The target was [ribosomal protein bS18]-alanine N-acetyltransferase from Marinobacter.

Target sequence: MGDRTKAYQQVAQGDLIIDNLTPKELPTILEIERGCHSNPWSAGIFEDCFKSTYRLWAARRNGELAGFAVVAYQYDEAHLLNLCVAPAARGLGVARRLLQYLIARSGHDGMQLLLLEVRHSNRPAYRLYCSEGFEQVGVRPDYYPAPNGRENARVMTRPCLL

Starting minibinder: MEKLTVEELLEEYQKGKKERYTSLYKKALDRLYEIFMANKDFILSQVEKYGLNDEKVRDLYMAYQSVLLEKEIEKIKAQV

The predicted pose of the binder on its target:
């Protein structure tokens, strides 16, 4: 009868849903971003990402934005540029769910390789990426600002299809 | 900046691509950007004259777009 009109309705309370981040959410995006990074992205950077070929994924818990990811497609590579989870939503597997989704979606979209940089000192993120099939393939010396100068970045990749 | 042929531009792209995982990444990207921007009008003229059905012209245009996008992505990363 009308069953076909709700093919993607939200799941039960407490479930995590992954869908598109939207420009209307910009104030909430910035609030979450400031909780993740000492040098947060500006509103202008997010606005530019919405206008182009970037993929901006949202993780929602009980309908509220819990985290997001920003991916840039460059020919056949997917570059994970930002992965951020609100402090109140940490420890609930949100980052892993976002990561698994963007990996699968990038492969479906025809990408061959995922690439990212991560601070050397960010061991939880490093372990997460390794557990999802990323391998470190290089180092960028003094890439990130840090309180005592600069910090190296790990360069990590994985094939979109293992 | 030196004027380069299609083949020389493709060679420079492959050299820079090999270095993107190394400590020379930033220098390689900056060098590629300068080379490709110095030859922008030539690159675009090749696309206009021969079209993207020509394999070498298509590869050149893809290299050009890749360099531009990687430079944009690096600017975003550097702000974090």
């Amino acid at each position: 009868m009308g069953d076909r009109t709700k093919a993607y309705q939200q799941v039960a309370q407490g479930d995590l849903i992954i869908d598109n981040l939207t420009p209307k959410e910009l104030p909430t995006i910035l609030e979450i971003e400031r909780g993740c990074h000492s040098n947060p992205w500006s509103a202008g950077i997010f606005e530019d990402c919405f206008k182009s070929t970037y993929r901006l994924w949202a993780a929602r818990r009980n309908g509220e934005l819990a985290g997001f990811a920003v991916v840039a497609y460059q020919y056949d590579e997917a570059h994970l540029l930002n992965l951020c989870v609100a402090p109140a939503a940490r420890g609930l597997g949100v980052a892993r769910r976002l990561l698994q989704y963007l990996i699968a979606r990038s492969g479906h979209d025809g990408m061959q390789l995922l690439l990212l940089e991560v601070r050397h000192s960010n061991r939880p993120a490093y372990r997460l990426y390794c557990s999802e099939g990323f391998e470190q393939v290089g180092v960028r010396p003094d890439y990130y600002p840090a309180p005592n100068g600069r910090e190296n970045a790990r360069v990590m990749t994985r094939p979109c299809l293992l | 900046m030196e004027k380069l042929t299609v083949e020389e531009l493709l060679e420079e792209y492959q050299k820079g691509k090999k270095e993107r995982y190394t400590s020379l990444y930033k220098k390689a990207l900056d060098r590629l950007y300068e080379i490709f921007m110095a030859n922008k009008d030539f690159i675009l003229s090749q696309v206009e004259k021969y079209g993207l059905n020509d394999e070498k012209v298509r590869d050149l245009y893809m290299a050009y777009q890749s360099v531009l996008l990687e430079k944009e992505i690096e600017k975003i990363k550097a702000q974090v």

Nothing was measured; every structure and outcome described here is a computed prediction.

## Variant 1: Glu70→Thr, Val80→Tyr

Binder Glu70, in helix 3, lay against target Gln74, and the terminal Val80 against target His37 and Trp41. In silico, these swaps left affinity about unchanged, and the starting design was kept. Thr70 hydrogen-bonded to Gln74, while Tyr80 added hydrogen bonds to target Leu81, Asn82 and Arg119, without evident benefit.

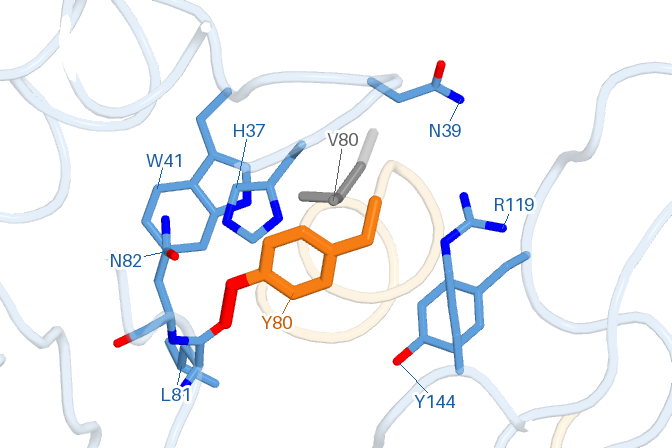
Val80→Tyr, with the old side chain gray, the new one orange, and target residues including His37, Trp41 and Asn82 blue. The close-ups each come from a single predicted structure, whose polar contacts are dashed; the text follows the consensus of the predictions, so the two can differ.

## Variant 2: Val80→Ala

This swap shortened the binder valine that touched target His37 and Trp41. Predicted binding stayed put, and valine was retained. Ala80 gave up those contacts, but its backbone hydrogen-bonded to target Arg119, perhaps in compensation.

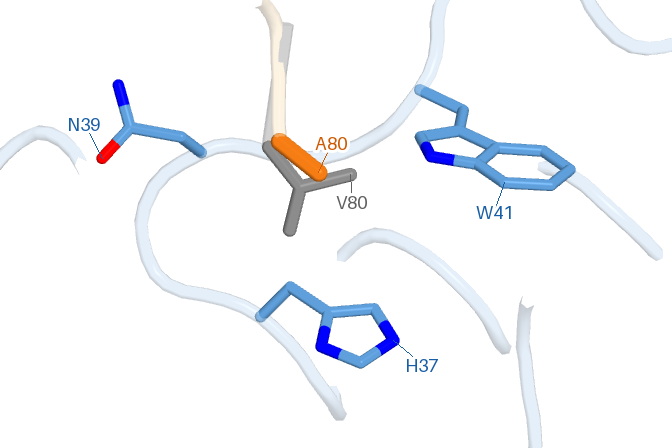
Val80→Ala beside target His37, Asn39 and Trp41.

## Variant 3: Thr22→Glu

Binder Thr22, in the loop after helix 1, only grazed target Val139 and Arg140. The variant was expected to bind less tightly than the starting design and was dropped. It could not be placed reliably on the target, so no contacts explained the loss.

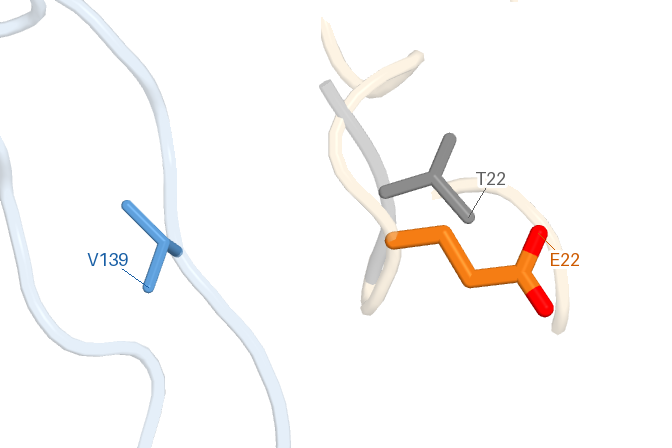
Thr22→Glu near target Val139.

## Variant 4: Tyr21→Leu, Ser66→Ala

Binder Tyr21, in helix 1, covered target Leu115, Val137, Val155 and Thr157; Ser66, in helix 3, made a backbone hydrogen bond to target Gln74. The modelled effect was a large improvement in binding, making this the best design so far.

Leu21 reached only Leu115 and Val137. Ala66 kept the hydrogen bond and also nestled against Gln74, while binder Tyr13 and Lys17 gained contact with target Tyr75 and Glu77, respectively. Alanine suits helices and has no hydroxyl to desolvate, which may have helped, although this variant did not separate the swaps.

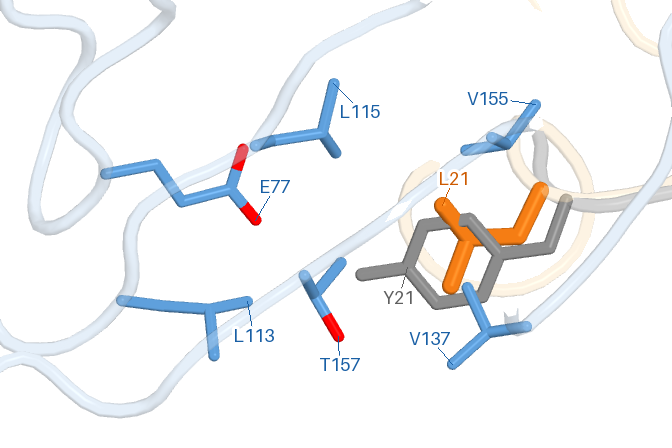
Tyr21→Leu facing target Leu115, Val137, Val155 and Thr157.

## Variant 5: Arg20→Glu, Glu70→Gln

Binder Arg20, in helix 1, formed a salt bridge with target Glu77 and a backbone hydrogen bond to target Arg140; binder Glu70 hydrogen-bonded to target Gln74. The prediction flagged the pair as probably looser than the best design so far, and it was set aside.

Gln70 preserved its contacts. Glu20 paired with Arg140 but brought negative charge close to Glu77, and the bridge from binder Lys17 to target Asp76 disappeared. Repulsion at this acidic patch plausibly outweighed the new ion pair.

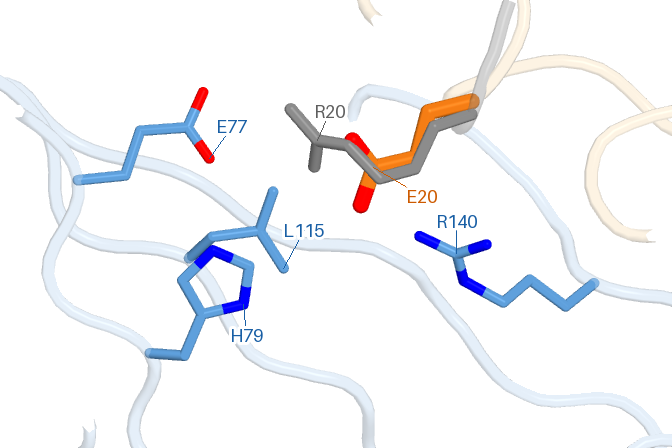
Arg20→Glu with target Glu77, His79, Leu115 and Arg140.

## Variant 6: Asp59→Ala

Binder Asp59, in helix 3, made only glancing contact with target Tyr75. With alanine there, computed binding held, and the swap was not adopted. Ala59 was equally peripheral, suggesting that the carboxylate contributed little.

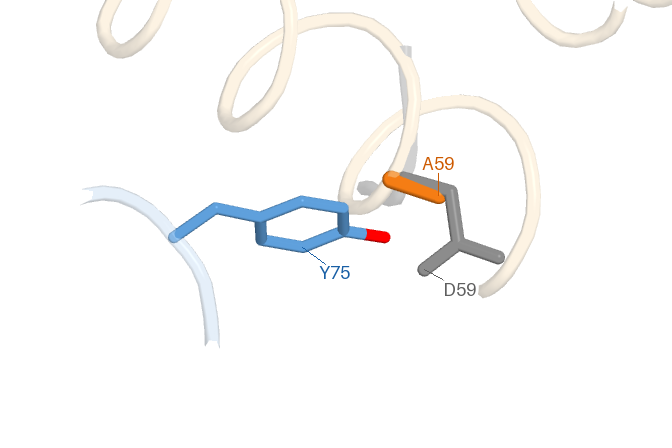
Asp59→Ala near target Tyr75.

## Variant 7: Leu21→Phe, Glu70→Met

Binder Leu21 touched target Leu115 and Val137, and binder Glu70 hydrogen-bonded to target Gln74. In silico, affinity hardly moved, and neither swap was carried forward. Phe21 extended to target Val155 and Thr157, while Met70 leaned on Gln74 without the hydrogen bond. The effects may have cancelled, or both may have been small.

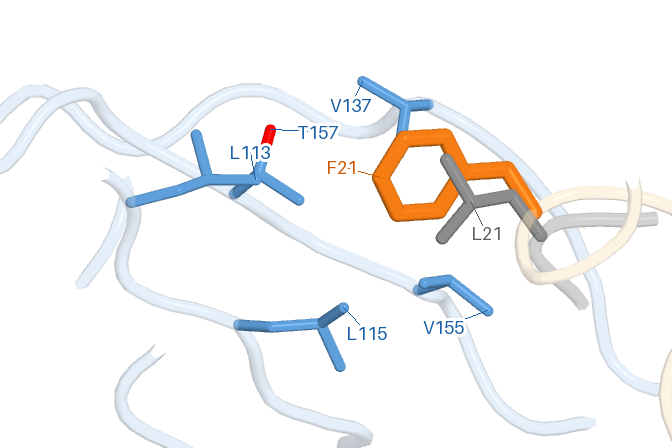
Leu21→Phe facing target Leu115, Val137, Val155 and Thr157.

## Variant 8: Tyr13→Ile, Glu70→Arg

Binder Tyr13, in helix 1, rested on target Tyr75, and binder Glu70 on target Gln74. Predicted binding went down, and the variant was discarded. The binder shifted: Ile13 still met Tyr75, but Arg70 found no lasting partner and binder Met62 moved from Tyr75 to target Tyr73. Either swap could have unsettled the fit.

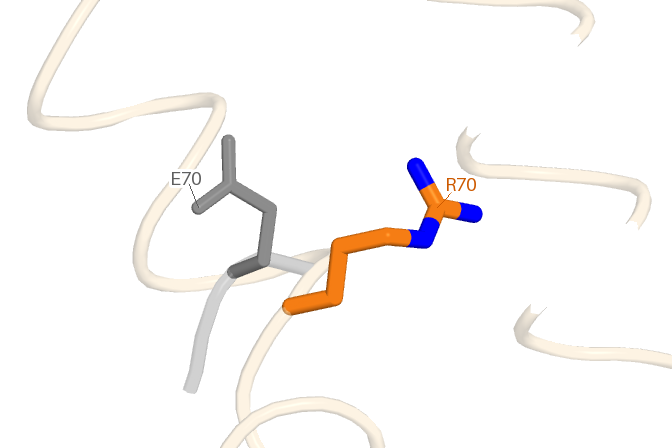
Glu70→Arg, with the old binder laid onto the new pose and no target residue close enough to draw.

## Variant 9: Tyr13→Met, Met62→Leu

Binder Tyr13 and Met62, from helices 1 and 3, both contacted target Tyr75. This variant was expected to bind less tightly than the best design so far and was not kept. Leu62 maintained its contact, whereas Met13 had no stable one, making loss of the aromatic ring the likelier cause.

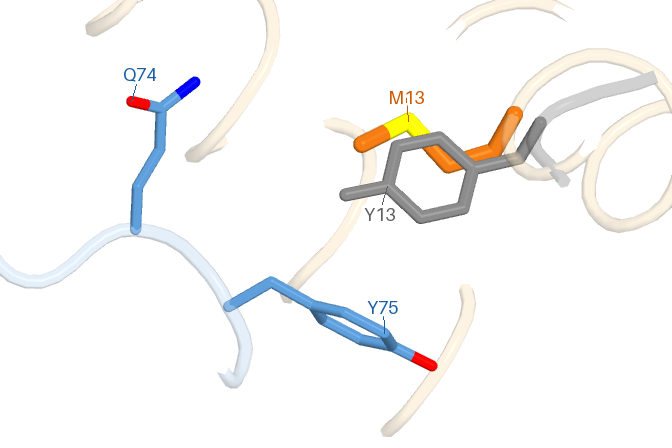
Tyr13→Met beside target Gln74 and Tyr75.

## Variant 10: Arg20→Pro, Val80→Phe

Binder Arg20 engaged target Glu77 and Arg140, while binder Val80 touched target Trp41. The swaps' modelled effect was to reduce binding sharply, and both were dropped. No dependable arrangement of the complex emerged. Proline removes the positive charge and can distort a helix, so it was the stronger suspect, particularly as position 80 had accepted tyrosine.

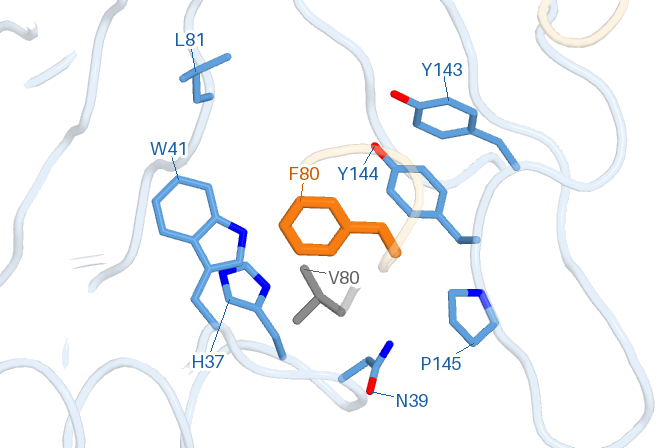
Val80→Phe, laid onto the earlier design's pose, near target His37, Trp41 and Tyr144.

## Variant 11: Ala66→Leu, Glu74→Met

In the binder's helix 3, Ala66 sat against target Gln74, and Glu74 made a salt bridge with target Arg140 and a hydrogen bond with target Tyr143. The prediction marked this variant as probably far looser, and it was rejected. Its placement was too uncertain to interpret; crowding at position 66 and loss of the glutamate's polar contacts were both possible causes.

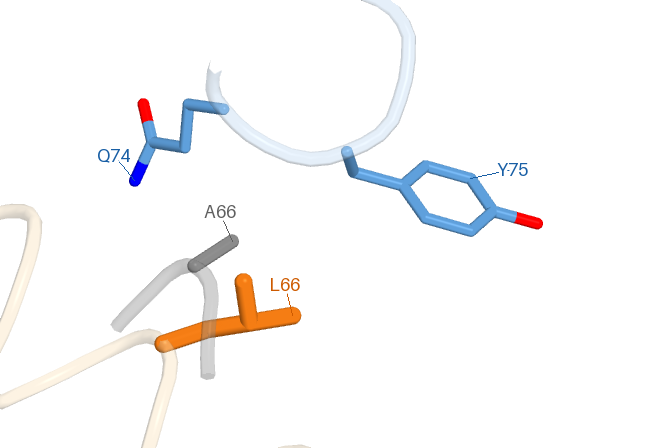
Ala66→Leu beside target Gln74 and Tyr75.

## Variant 12: Glu70→Met, Lys77→Pro

Binder Glu70 hydrogen-bonded to target Gln74. Lys77, in the binder's tail, formed a salt bridge with target Glu117 and touched target Tyr143, but lay near the target's positive Arg140. Here computed binding improved, and the variant became the best design so far.

Met70 only brushed the target, while Pro77 settled against target Trp41 and made a backbone hydrogen bond to it. Proline may have stiffened the tail and relieved repulsion from Arg140, though it was never tested alone.

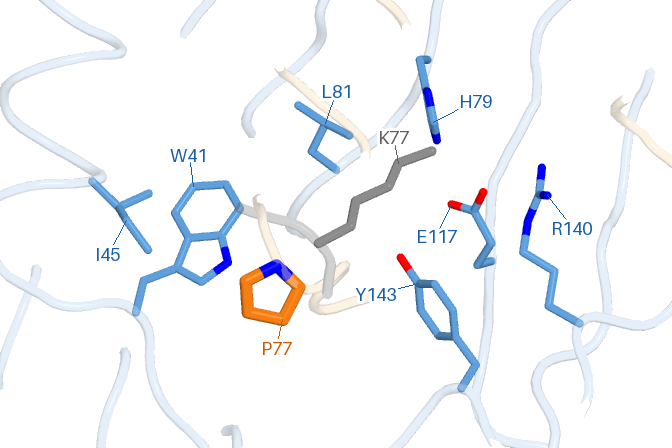
Lys77→Pro among target Trp41, Glu117, Arg140 and Tyr143.

## Variant 13: Asp59→Thr

Binder Asp59 now touched and hydrogen-bonded to target Tyr75. In silico, threonine made no clear difference to affinity, so aspartate stayed. Thr59 kept the contact without the hydrogen bond, which was therefore probably worth little.

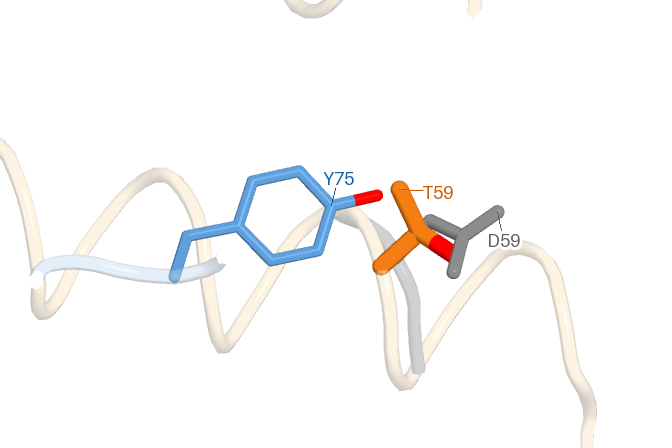
Asp59→Thr near target Tyr75.

## Variant 14: Ile73→Leu

Binder Ile73, in helix 3, lay against target Gln74 and Leu81. Predicted binding stayed level, and isoleucine was retained. Leu73 lost Gln74 but still met Leu81, suggesting that hydrophobic bulk mattered more than branching.

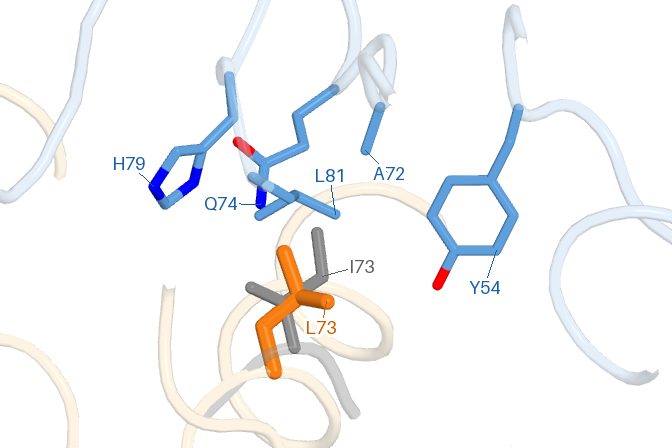
Ile73→Leu among target Tyr54, Gln74 and Leu81.

## Variant 15: Arg20→Met, Tyr25→Val

Binder Arg20 paired with target Glu77, and Tyr25, in helix 2, leaned on target Arg140. The variant was expected to bind more weakly than the best design so far and was set aside.

Both new residues still contacted Arg140, but Met20 could not form the salt bridge, and binder Lys17 paired with Glu77 instead. Every variant lacking Arg20 fared worse, consistent with a role for its charge, although each carried a second swap.

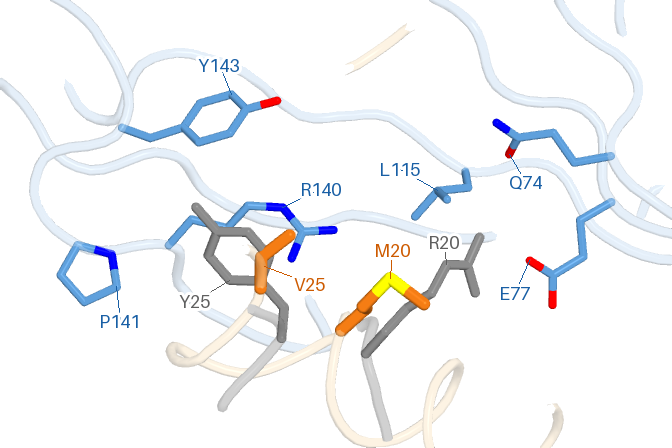
Arg20→Met and Tyr25→Val with target Glu77, Arg140, Pro141 and Tyr143.

## Variant 16: Tyr13→Met, Ala66→Met

Binder Tyr13 touched target Tyr75, and binder Ala66 target Gln74. The modelled effect was a large drop in binding, and neither swap was kept. Met13 again lacked a lasting contact, while Met66 spread over target Gln74, Tyr75 and Glu77. Both variants with a bulky residue 66 fared very poorly, suggesting that helix 3 needed a close approach here, though neither isolated that swap.

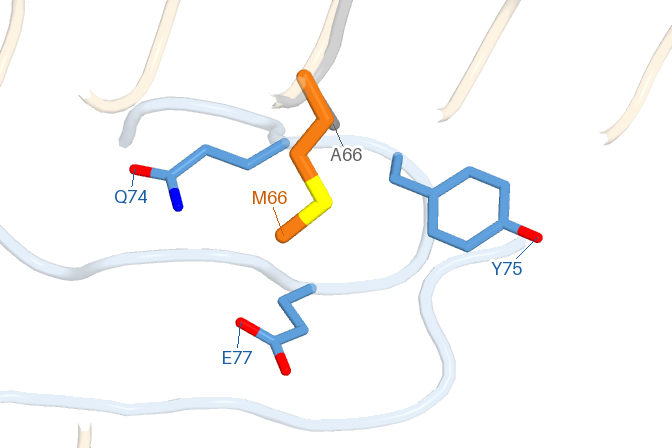
Ala66→Met beside target Gln74, Tyr75 and Glu77.

## Variant 17: Leu21→Tyr

Binder Leu21 at this stage rested on target Val155. With tyrosine restored, computed binding improved, and the swap was kept. Tyr21 covered target Leu115, Val137 and Val155 and hydrogen-bonded to target Glu77. That bond may explain why phenylalanine, in a different background, had shown no benefit. The result also suggested that variant 4 owed its gain to Ala66.

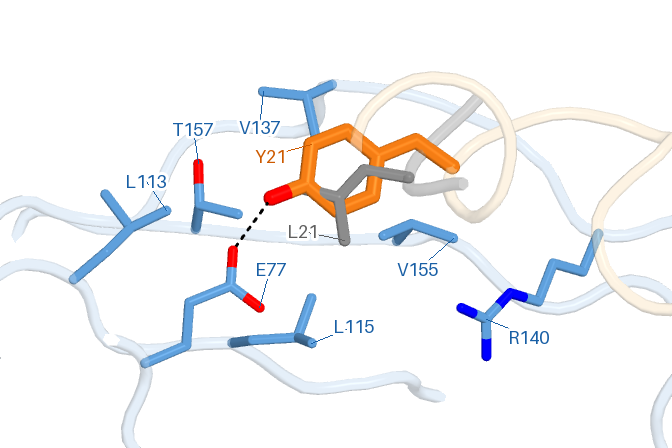
Leu21→Tyr with target Glu77, Leu115, Val137 and Val155.

## What the target favored

Variant 17 was the best overall, predicted to bind far better than the start and modelled with a confident interface. It carried Ser66→Ala, Glu70→Met and Lys77→Pro.

Final sequence: MEKLTVEELLEEYQKGKKERYTSLYKKALDRLYEIFMANKDFILSQVEKYGLNDEKVRDLYMAYQAVLLMKEIEKIPAQV

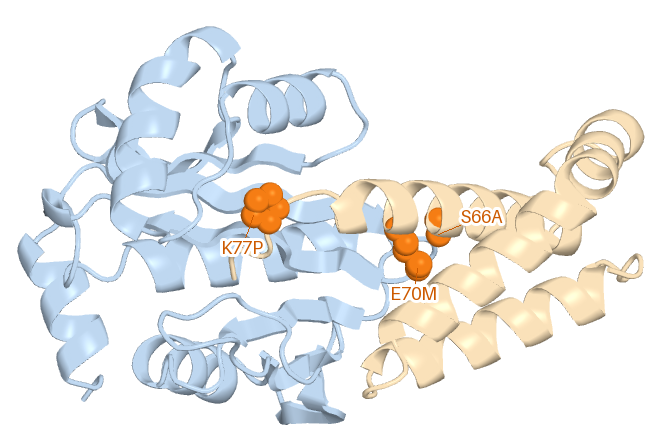
The final complex, with the target pale blue, the binder pale orange and side chains that differ from the start as orange spheres.

On the binder's helix 1, the predictions favored an aromatic residue at 13 against target Tyr75, arginine at 20 opposite target Glu77, and tyrosine at 21 over the target's hydrophobic Leu115, Val137 and Val155. On helix 3, they favored a small alanine at 66 against target Gln74 and Tyr75, and an aliphatic residue at 73 against target Leu81. In the tail, they favored proline at 77 on target Trp41, introduced together with methionine at 70.

Binder positions 59 and 80 tolerated several side chains, and extra contacts alone did not ensure better predicted binding. The changes to avoid, mostly inferred from paired swaps, were bulk at 66, loss of Tyr13 or Arg20, and glutamate at 22.